Q: The target is the circadian clock protein KaiB from a Deltaproteobacteria bacterium: MEGHANGKEGHLLRMRLFVAGNQPNSRLARETLERIWQEHLRDRCVLEVVDVLEDFRPALEEKVFVAPTLVIYEASSQIRLVGSLSEPSRLLNLLGIQGEAKRA

The starting nanobody, numbered sequentially like the target, is: QVQLQESGGGLVQPGGSLRLSCAASGRISSTYYVSWFRQAPGKEREFVATAGWSGSVKFYADSVQGRFTVSRDNAKNTVYLQMNSLKPEDTAVYYCAIRDIDEGPDGAYYWGQGTQVTVSS

The predicted pose of the binder on its target:
């Protein structure tokens, strides 16, 4: 077994990004999350993008009322980040990515 | 088929309020939802807010959250957008649009004609 120092084998973090079509902050959130995902998360999470303008029923079920909103599913709780993710330091800290706070 | 008529646009000072109306005629189903969009000159049309078929479901762009409120009057087949604390960046033509959720991503929006909102001193 390859020793992942901090990882749990087989554990994938689940995330959903709720967006509203071409809304500017939805576009920024997609871009920021994609960058973080490519750099840090590819093997550690499952990301779903939900466009409420195509189908808002998942947002209704999750009681998401604002776009963009990122929902991160923990074992016993959910964490929600509203907005464009232009200051992603809170997300990076939640994910345990040291020293990386994206700055404009 | 559904026809939409917006009203309530106008000129208002920063910090002011307006209430837009979107009156629907024709057959309205509980599977429909109504969304507000806006388009400023030289910009793409962007989402503002949506109200679900029950009137209890509301969804907002983050840029308007806390300032704008959607509501429905099902007896009048009318959706409202209450806009408070208006800013110059809210200046746009506002459109209402209706879509049947059961048509999925291939469904079409039916659009109103638009109403101009101008926020300026």
């Amino acid at each position: 077994m390859e020793g992942h120092a901090n990882g749990k084998e087989g554990h994938l973090l689940r995330m959903r990004l709720f967006v509203a079509g071409n809304q500017p902050n939805s576009r920024l959130a997609r871009e920021t999350l994609e960058r973080i995902w490519q750099e840090h998360l590819r093997d550690r999470c499952v990301l779903e993008v939900v466009d409420v303008l195509e189908d808002f029923r998942p947002a209704l079920e999750e009681k998401v009322f604002v776009a963009p909103t990122l929902v991160i599913y923990e074992a016993s709780s959910q964490i929600r980040l509203v907005g464009s993710l232009s200051e992603p330091s809170r997300l990076l800290n939640l994910l345990g990515i040291q020293g990386e706070a994206k700055r404009a | 088929q559904v026809q939409l008529q917006e009203s309530g646009g106008g000129l208002v000072q920063p910090g002011g309020s307006l209430r837009l109306s979107c009156a629907a005629s024709g057959r309205i189903s509980s599977t429909y939802y109504v969304s507000w969009f806006r388009q400023a000159p030289g910009k793409e049309r962007e989402f503002v807010a949506t109200a679900g078929w029950s009137g209890s479901v509301k969804f907002y762009a983050d840029s308007v959250q806390g300032r704008f409120t959607v509501s429905r009057d099902n007896a009048k087949n009318t959706v409202y957008l209450q806009m408070n604390s208006l800013k110059p960046e809210d200046t746009a033509v506002y459109y209402c649009a209706i879509r049947d959720i059961d048509e999925g991503p291939d469904g079409a929006y039916y659009w109103g004609q638009g109403t101009q909102v101008t926020v300026s001193s």

A: All structures and binding effects here are model predictions, not laboratory measurements.

Q: What do the nanobody replacements Y33S, V57A and Y109M do?

A: The starting design has no reliable pose, so its contacts are unknown. The trial is predicted to be harmful. Two aromatic rings go and a valine shrinks, but the variant also lacks a dependable pose to explain the result.

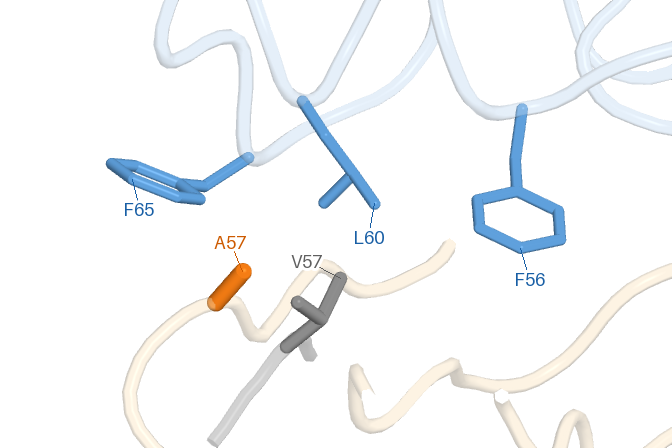
V57A near target F56, L60 and F65, with old side chains gray, new ones orange and target residues blue. Here and below, any dashes link polar atoms that lie close in one sampled model; a bond that most other predictions lack is treated as absent in the text.

Q: With the start still the baseline, what about Y33F, G52R and R99S?

A: They are computed to be unfavorable. The binder's position remains uncertain, so no contact can be blamed.

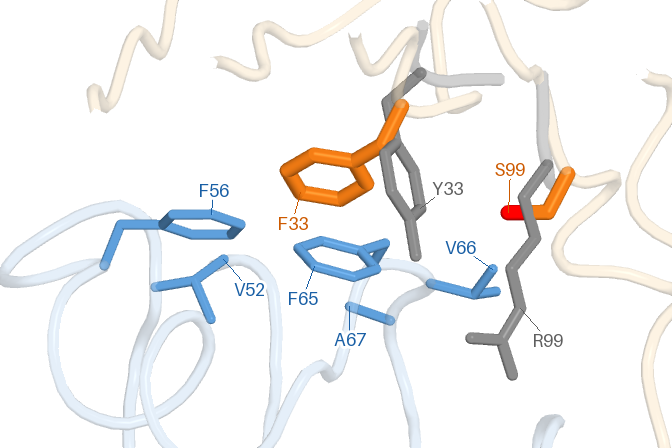
Y33F and R99S with target V52, F56 and F65, the old binder overlaid on the new pose.

Q: And R99W with G104K, both in CDR3?

A: This variant is less likely to bind, by the model. Neither the added ring nor the relocated positive charge brings a settled pose.

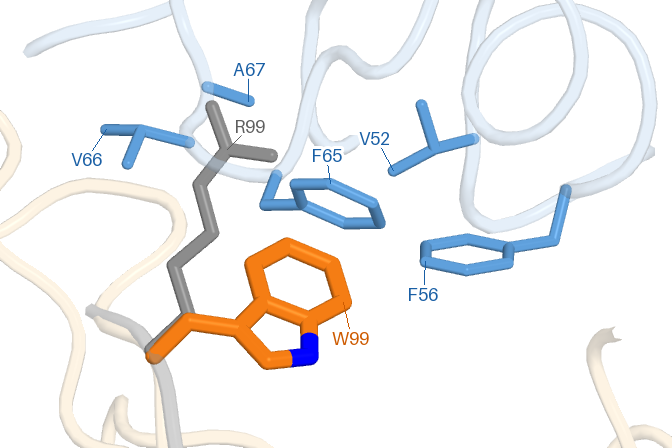
R99W with target V52, F56 and F65, the old binder overlaid on the new pose.

Q: How do K58Y, R99Y and I101E fare?

A: They are predicted to be harmful, again without trustworthy contacts to say why. The start remains the baseline.

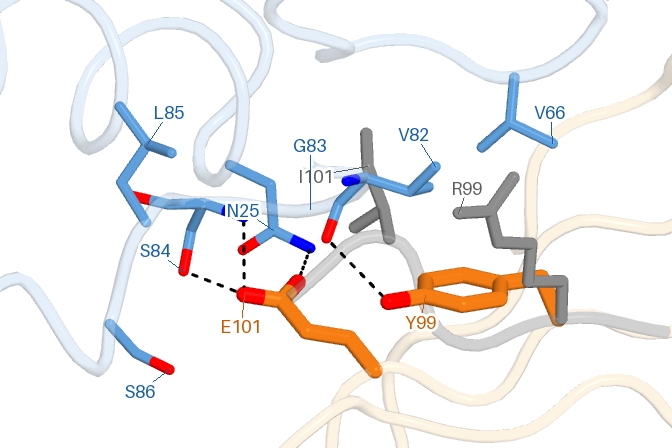
I101E and R99Y with target N25, V66 and V82, the old binder overlaid on the new pose.

Q: What about V57F in CDR2, with D100N and I101V in CDR3?

A: The trial is computed to be strongly favorable, and all three enter the baseline. A defined pose appears, with binder F57 against the target's helical F56, A59 and L60. Binder V101 meets target F56 and R57, while N100 makes no lasting contact. Phenylalanine plausibly covers this hydrophobic patch better than valine, though its contribution is not isolated.

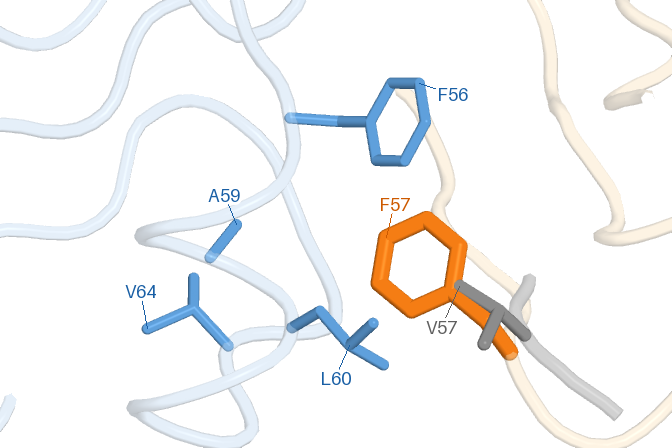
V57F beside target F56, A59, L60 and V64.

Q: Binder S56 has no steady contact, and Y109 only grazes target L53. What do S56G and Y109W do?

A: The design is more likely to bind, by the model, and both are kept. W109 rests against target L53, G56 brushes target L60, and binder E44 gains a hydrogen bond to target N22. The larger indole may cover the leucine more fully, although glycine's backbone freedom could also matter.

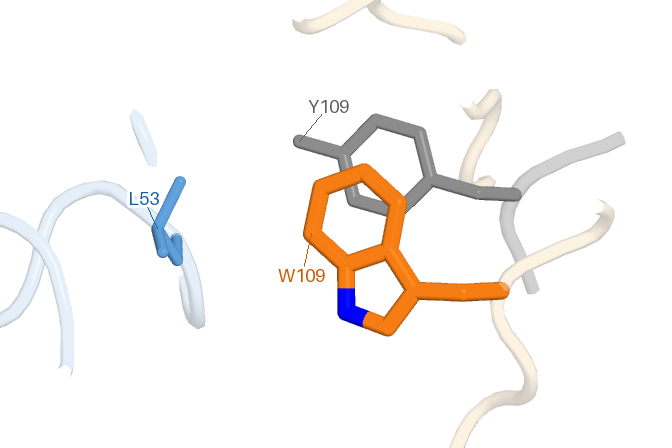
Y109W beside target L53.

Q: What about G56F, F59V, V101D and W109Y?

A: Binder F59 lies against target V52 and V64 through A67, and V101 against target F56 and R57. G56 brushes target L60, and W109 covers target L53. The set is predicted to be very harmful, and the pose becomes unreliable. Shrinking F59 and putting a charge beside the target's phenylalanine are both plausible causes.

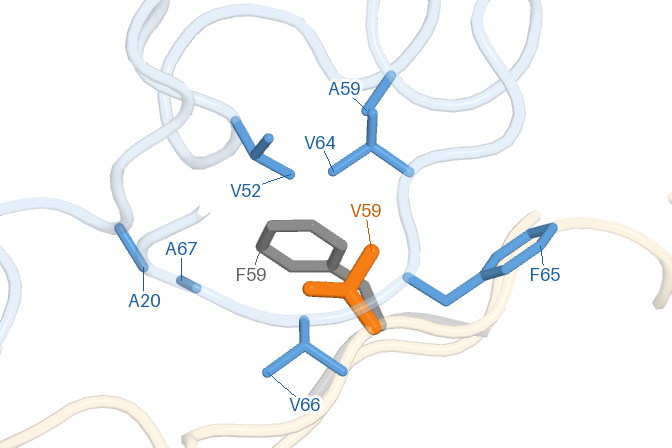
F59V with target V52, V64 and F65, the variant overlaid on the earlier pose.

Q: And Y33L, G56I, F57Y and F59W?

A: Binder Y33 hydrogen-bonds to the backbone of target L53 and leans on target F56. Binder F57 touches target V52, F56, A59 and L60, while G56 and F59 sit as before. The trial is computed to be strongly unfavorable, leaving no dependable pose. Leucine cannot make tyrosine's hydrogen bond, and the bulkier CDR2 side chains may not fit.

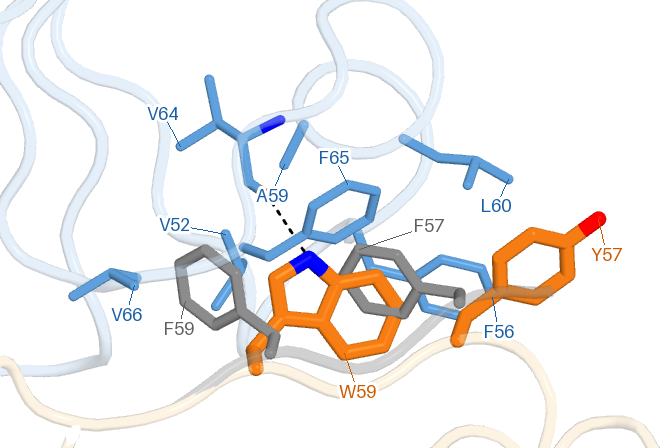
F59W and F57Y with target V52, F56, L60 and F65.

Q: What happens with S30D, Y33K, V101L and W109V?

A: Binder S30 has no regular partner, while the other three hold target L53, F56 and R57 between them. The variant is far less likely to bind, by the model. K33 only skims target V52 and L53, L101 keeps just target F56, and D30 and V109 make no steady contact. Binder A61 also leaves target Q23. Losing both rings around the target's leucine probably contributes.

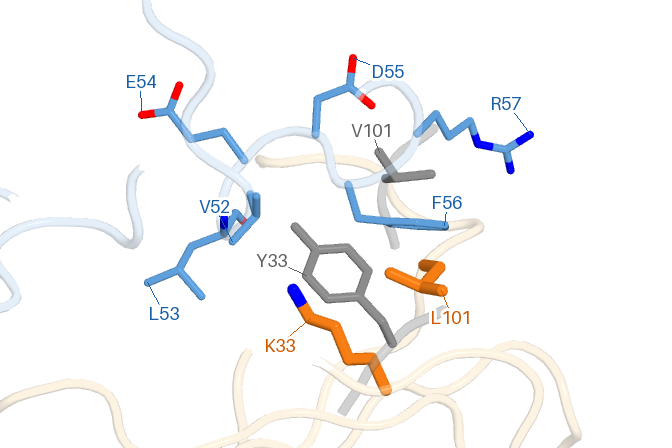
Y33K and V101L with target V52, L53, F56 and R57.

Q: Binder D106 has no steady contact, and W109 covers target L53. How do D106S and W109R fare?

A: They are predicted to be very harmful. S106 finds no partner, and R109 hardly reaches the leucine. A flexible, charged side chain is probably a poor substitute for a broad ring on this nonpolar surface.

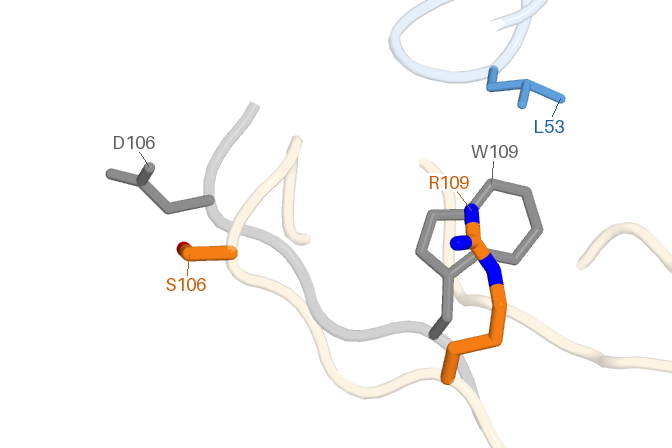
W109R and D106S, with target L53.

Q: What about T31F, F59L and D102W?

A: Binder T31 has no stable contact, D102 grazes target R57, and F59 spans target V52 and the loop from V64 to A67. The result is computed to be strongly unfavorable, with no reliable pose. Leucine stays hydrophobic but may be too small for that loop; the two new rings could also interfere.

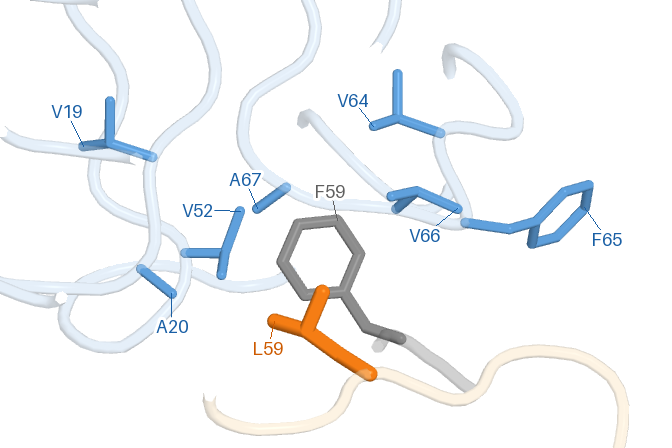
F59L with target V52, V64, F65, V66 and A67.

Q: And V34L, D102G, G104P and D106S?

A: Of these, only binder D102 touches the target, lightly at R57. The trial is predicted to be helpful, and all four join the baseline. S106 brushes target E54, while the other three make no steady contact. Binder V101 loses target R57, but binder R99 gains a salt bridge with target E54 and a hydrogen bond to the target's L53 backbone.

Removing two aspartates may ease the approach to the glutamate, and proline may help shape CDR3. Since D106S is tolerated in this set, W109R looks the likelier culprit in their earlier pairing.

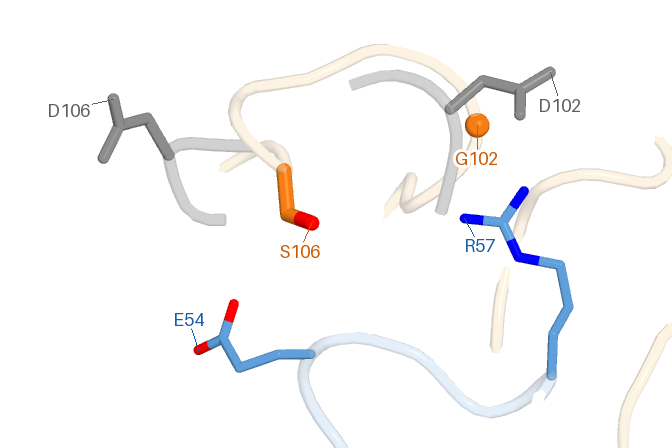
D102G and D106S with target E54 and R57.

Q: Binder R99 now holds those two polar contacts, and W109 still covers target L53. What do R99N and W109R do?

A: The design is much less likely to bind, by the model, and cannot be placed reliably. Asparagine is short and neutral, so it cannot preserve the salt bridge, and the accompanying loss of the indole probably adds to the cost.

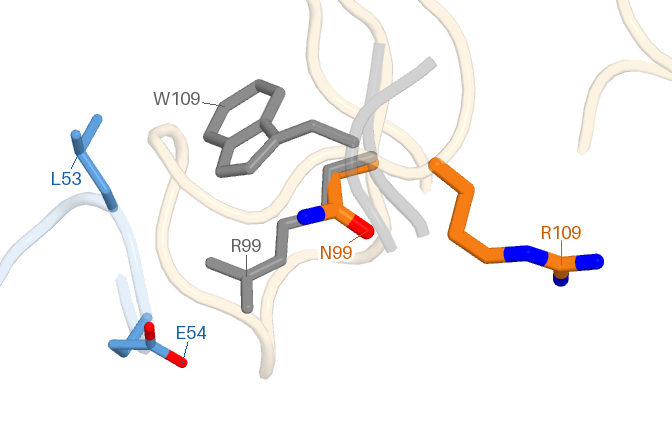
R99N and W109R with target L53 and E54, the variant overlaid on the earlier pose.

Q: How about F57I, F59V, V101I and S106R?

A: Binder F57 meets target V52, F56 and L60, and F59 spans its usual patch. V101 touches target F56, and S106 brushes target E54. The set is computed to be strongly unfavorable.

I57 loses target V52, and V59 keeps only target F65 and V66. I101 and R106 touch the same partners as their predecessors, with no salt bridge from the arginine. Binder F47 gains target Q23, while binder D62 stops packing against target A67. The branched side chains appear too small to cover what the rings do.

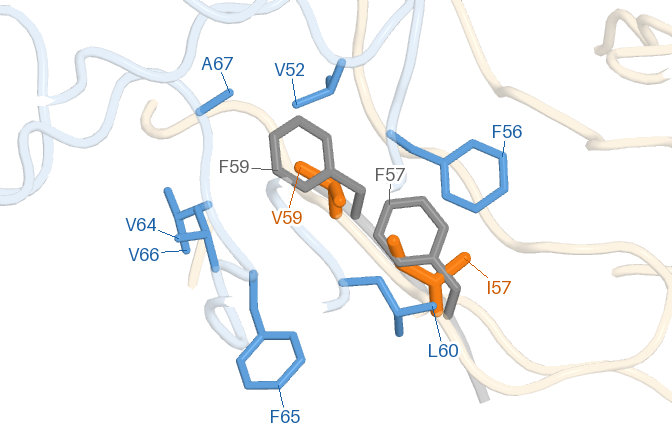
F59V and F57I with target V52, F56, L60 and V64 through A67.

Q: Binder S30 has no steady partner, and K58 only grazes target F65. What do S30D and K58I do?

A: They are predicted to be very harmful. D30 and I58 have much the same contacts as the old residues, so local interactions do not explain it. Binder W109 loses its packing on target L53, suggesting an indirect effect.

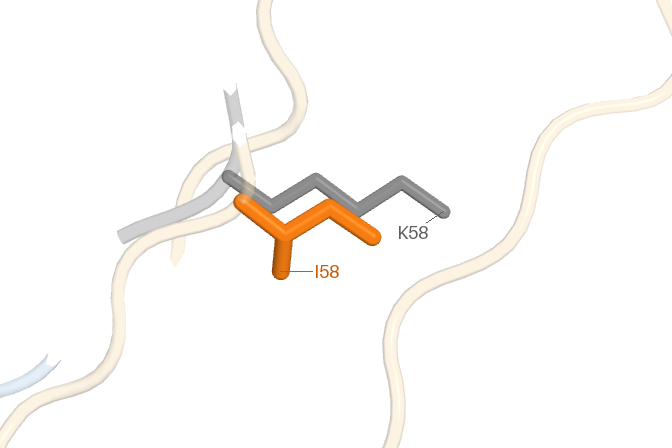
K58I, with no target residue close enough to be drawn.

Q: What about Y33A with W109R?

A: In this baseline, binder Y33 hydrogen-bonds to the backbone of target V52 and F56 and presses on target L53 and F56. W109 also covers that leucine. The pair is far less likely to bind, by the model.

The pose shifts, with A33 touching only target F56 and R109 making no steady contact. Binder F37, E44 and E46 lose their contacts with target L53, R27 and P24, respectively. New hydrogen bonds, from binder D62 to target Q23 and N25 and from binder R99 to target E54, apparently cannot compensate for the lost packing.

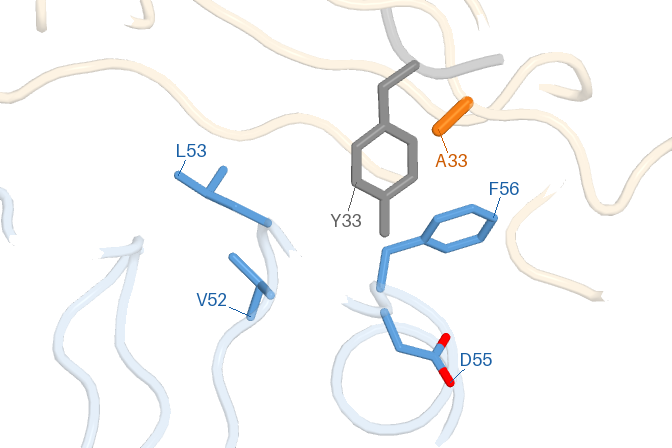
Y33A with target V52, L53, D55 and F56.

Q: And S30D, K58I and W109R together?

A: Binder S30 is free of steady contacts, K58 skims target F65, and W109 rests on target L53. The combination is computed to be strongly unfavorable and has no dependable pose. The first two already fare badly as a pair, so the arginine cannot take all the blame.

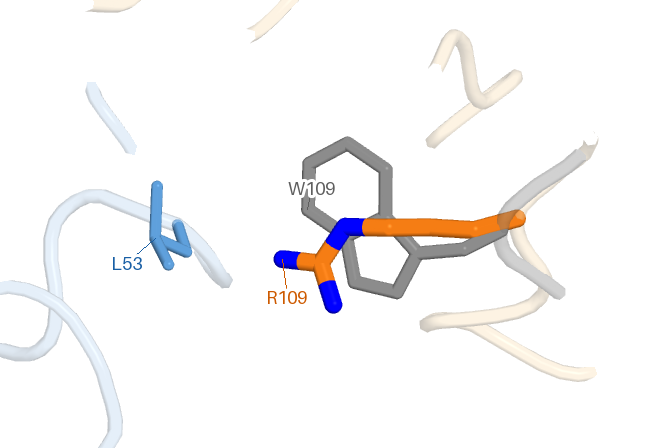
W109R with target L53, the variant overlaid on the earlier pose.

Q: What about S54A with K58I and W109R?

A: Binder S54 makes no lasting contact, and the other two sit as just described. This trial is predicted to be very harmful, and the pose is again uncertain. Both K58I and W109R recur in poor variants, but neither is tested alone.

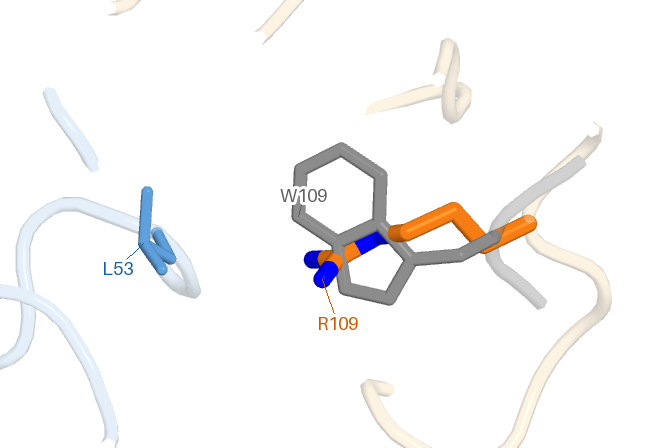
W109R beside target L53, the variant overlaid on the earlier pose.

Q: Which design comes out best?

A: The baseline carrying V34L, S56G, V57F, D100N, I101V, D102G, G104P, D106S and Y109W. It is far more likely to bind than the start, by the model, with a moderately confident interface.

Its sequence is: QVQLQESGGGLVQPGGSLRLSCAASGRISSTYYLSWFRQAPGKEREFVATAGWSGGFKFYADSVQGRFTVSRDNAKNTVYLQMNSLKPEDTAVYYCAIRNVGEPPSGAWYWGQGTQVTVSS

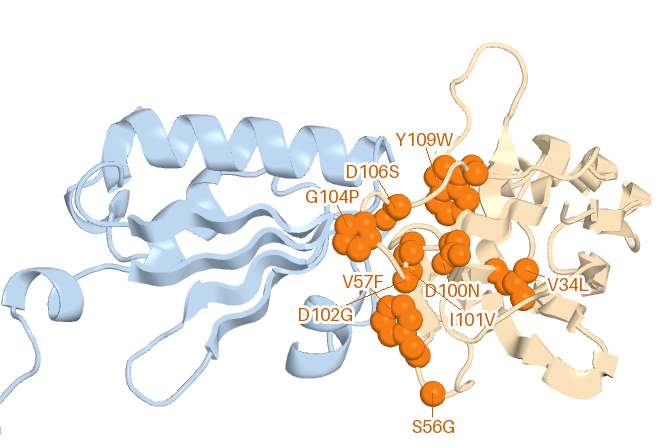
The final complex, target pale blue and binder pale orange, with side chains that differ from the start as orange spheres.

Q: What does this target want from a binder?

A: The predictions favor aromatic coverage of its hydrophobic surface. Binder F57 covers target V52, F56 and L60, while binder F59 spans target V52 and V64 through A67. Binder W109, Y33 and the framework's F37 and F47 surround target L53. The tyrosine also supplies backbone hydrogen bonds and joins the small, nonpolar V101 against target F56.

Polar contacts border this core. Binder R99 pairs with target E54, and binder E44 with target R27. Binder Y60 bonds backbone to backbone with target F65 and A67, and binder D62 hydrogen-bonds to target Q23, N25 and A67.

The predictions disfavor smaller or charged substitutes for the rings at binder positions 33, 57, 59 and 109, losing the arginine at 99, and combinations containing K58I. Every trial changes several residues, so these individual preferences remain inferences.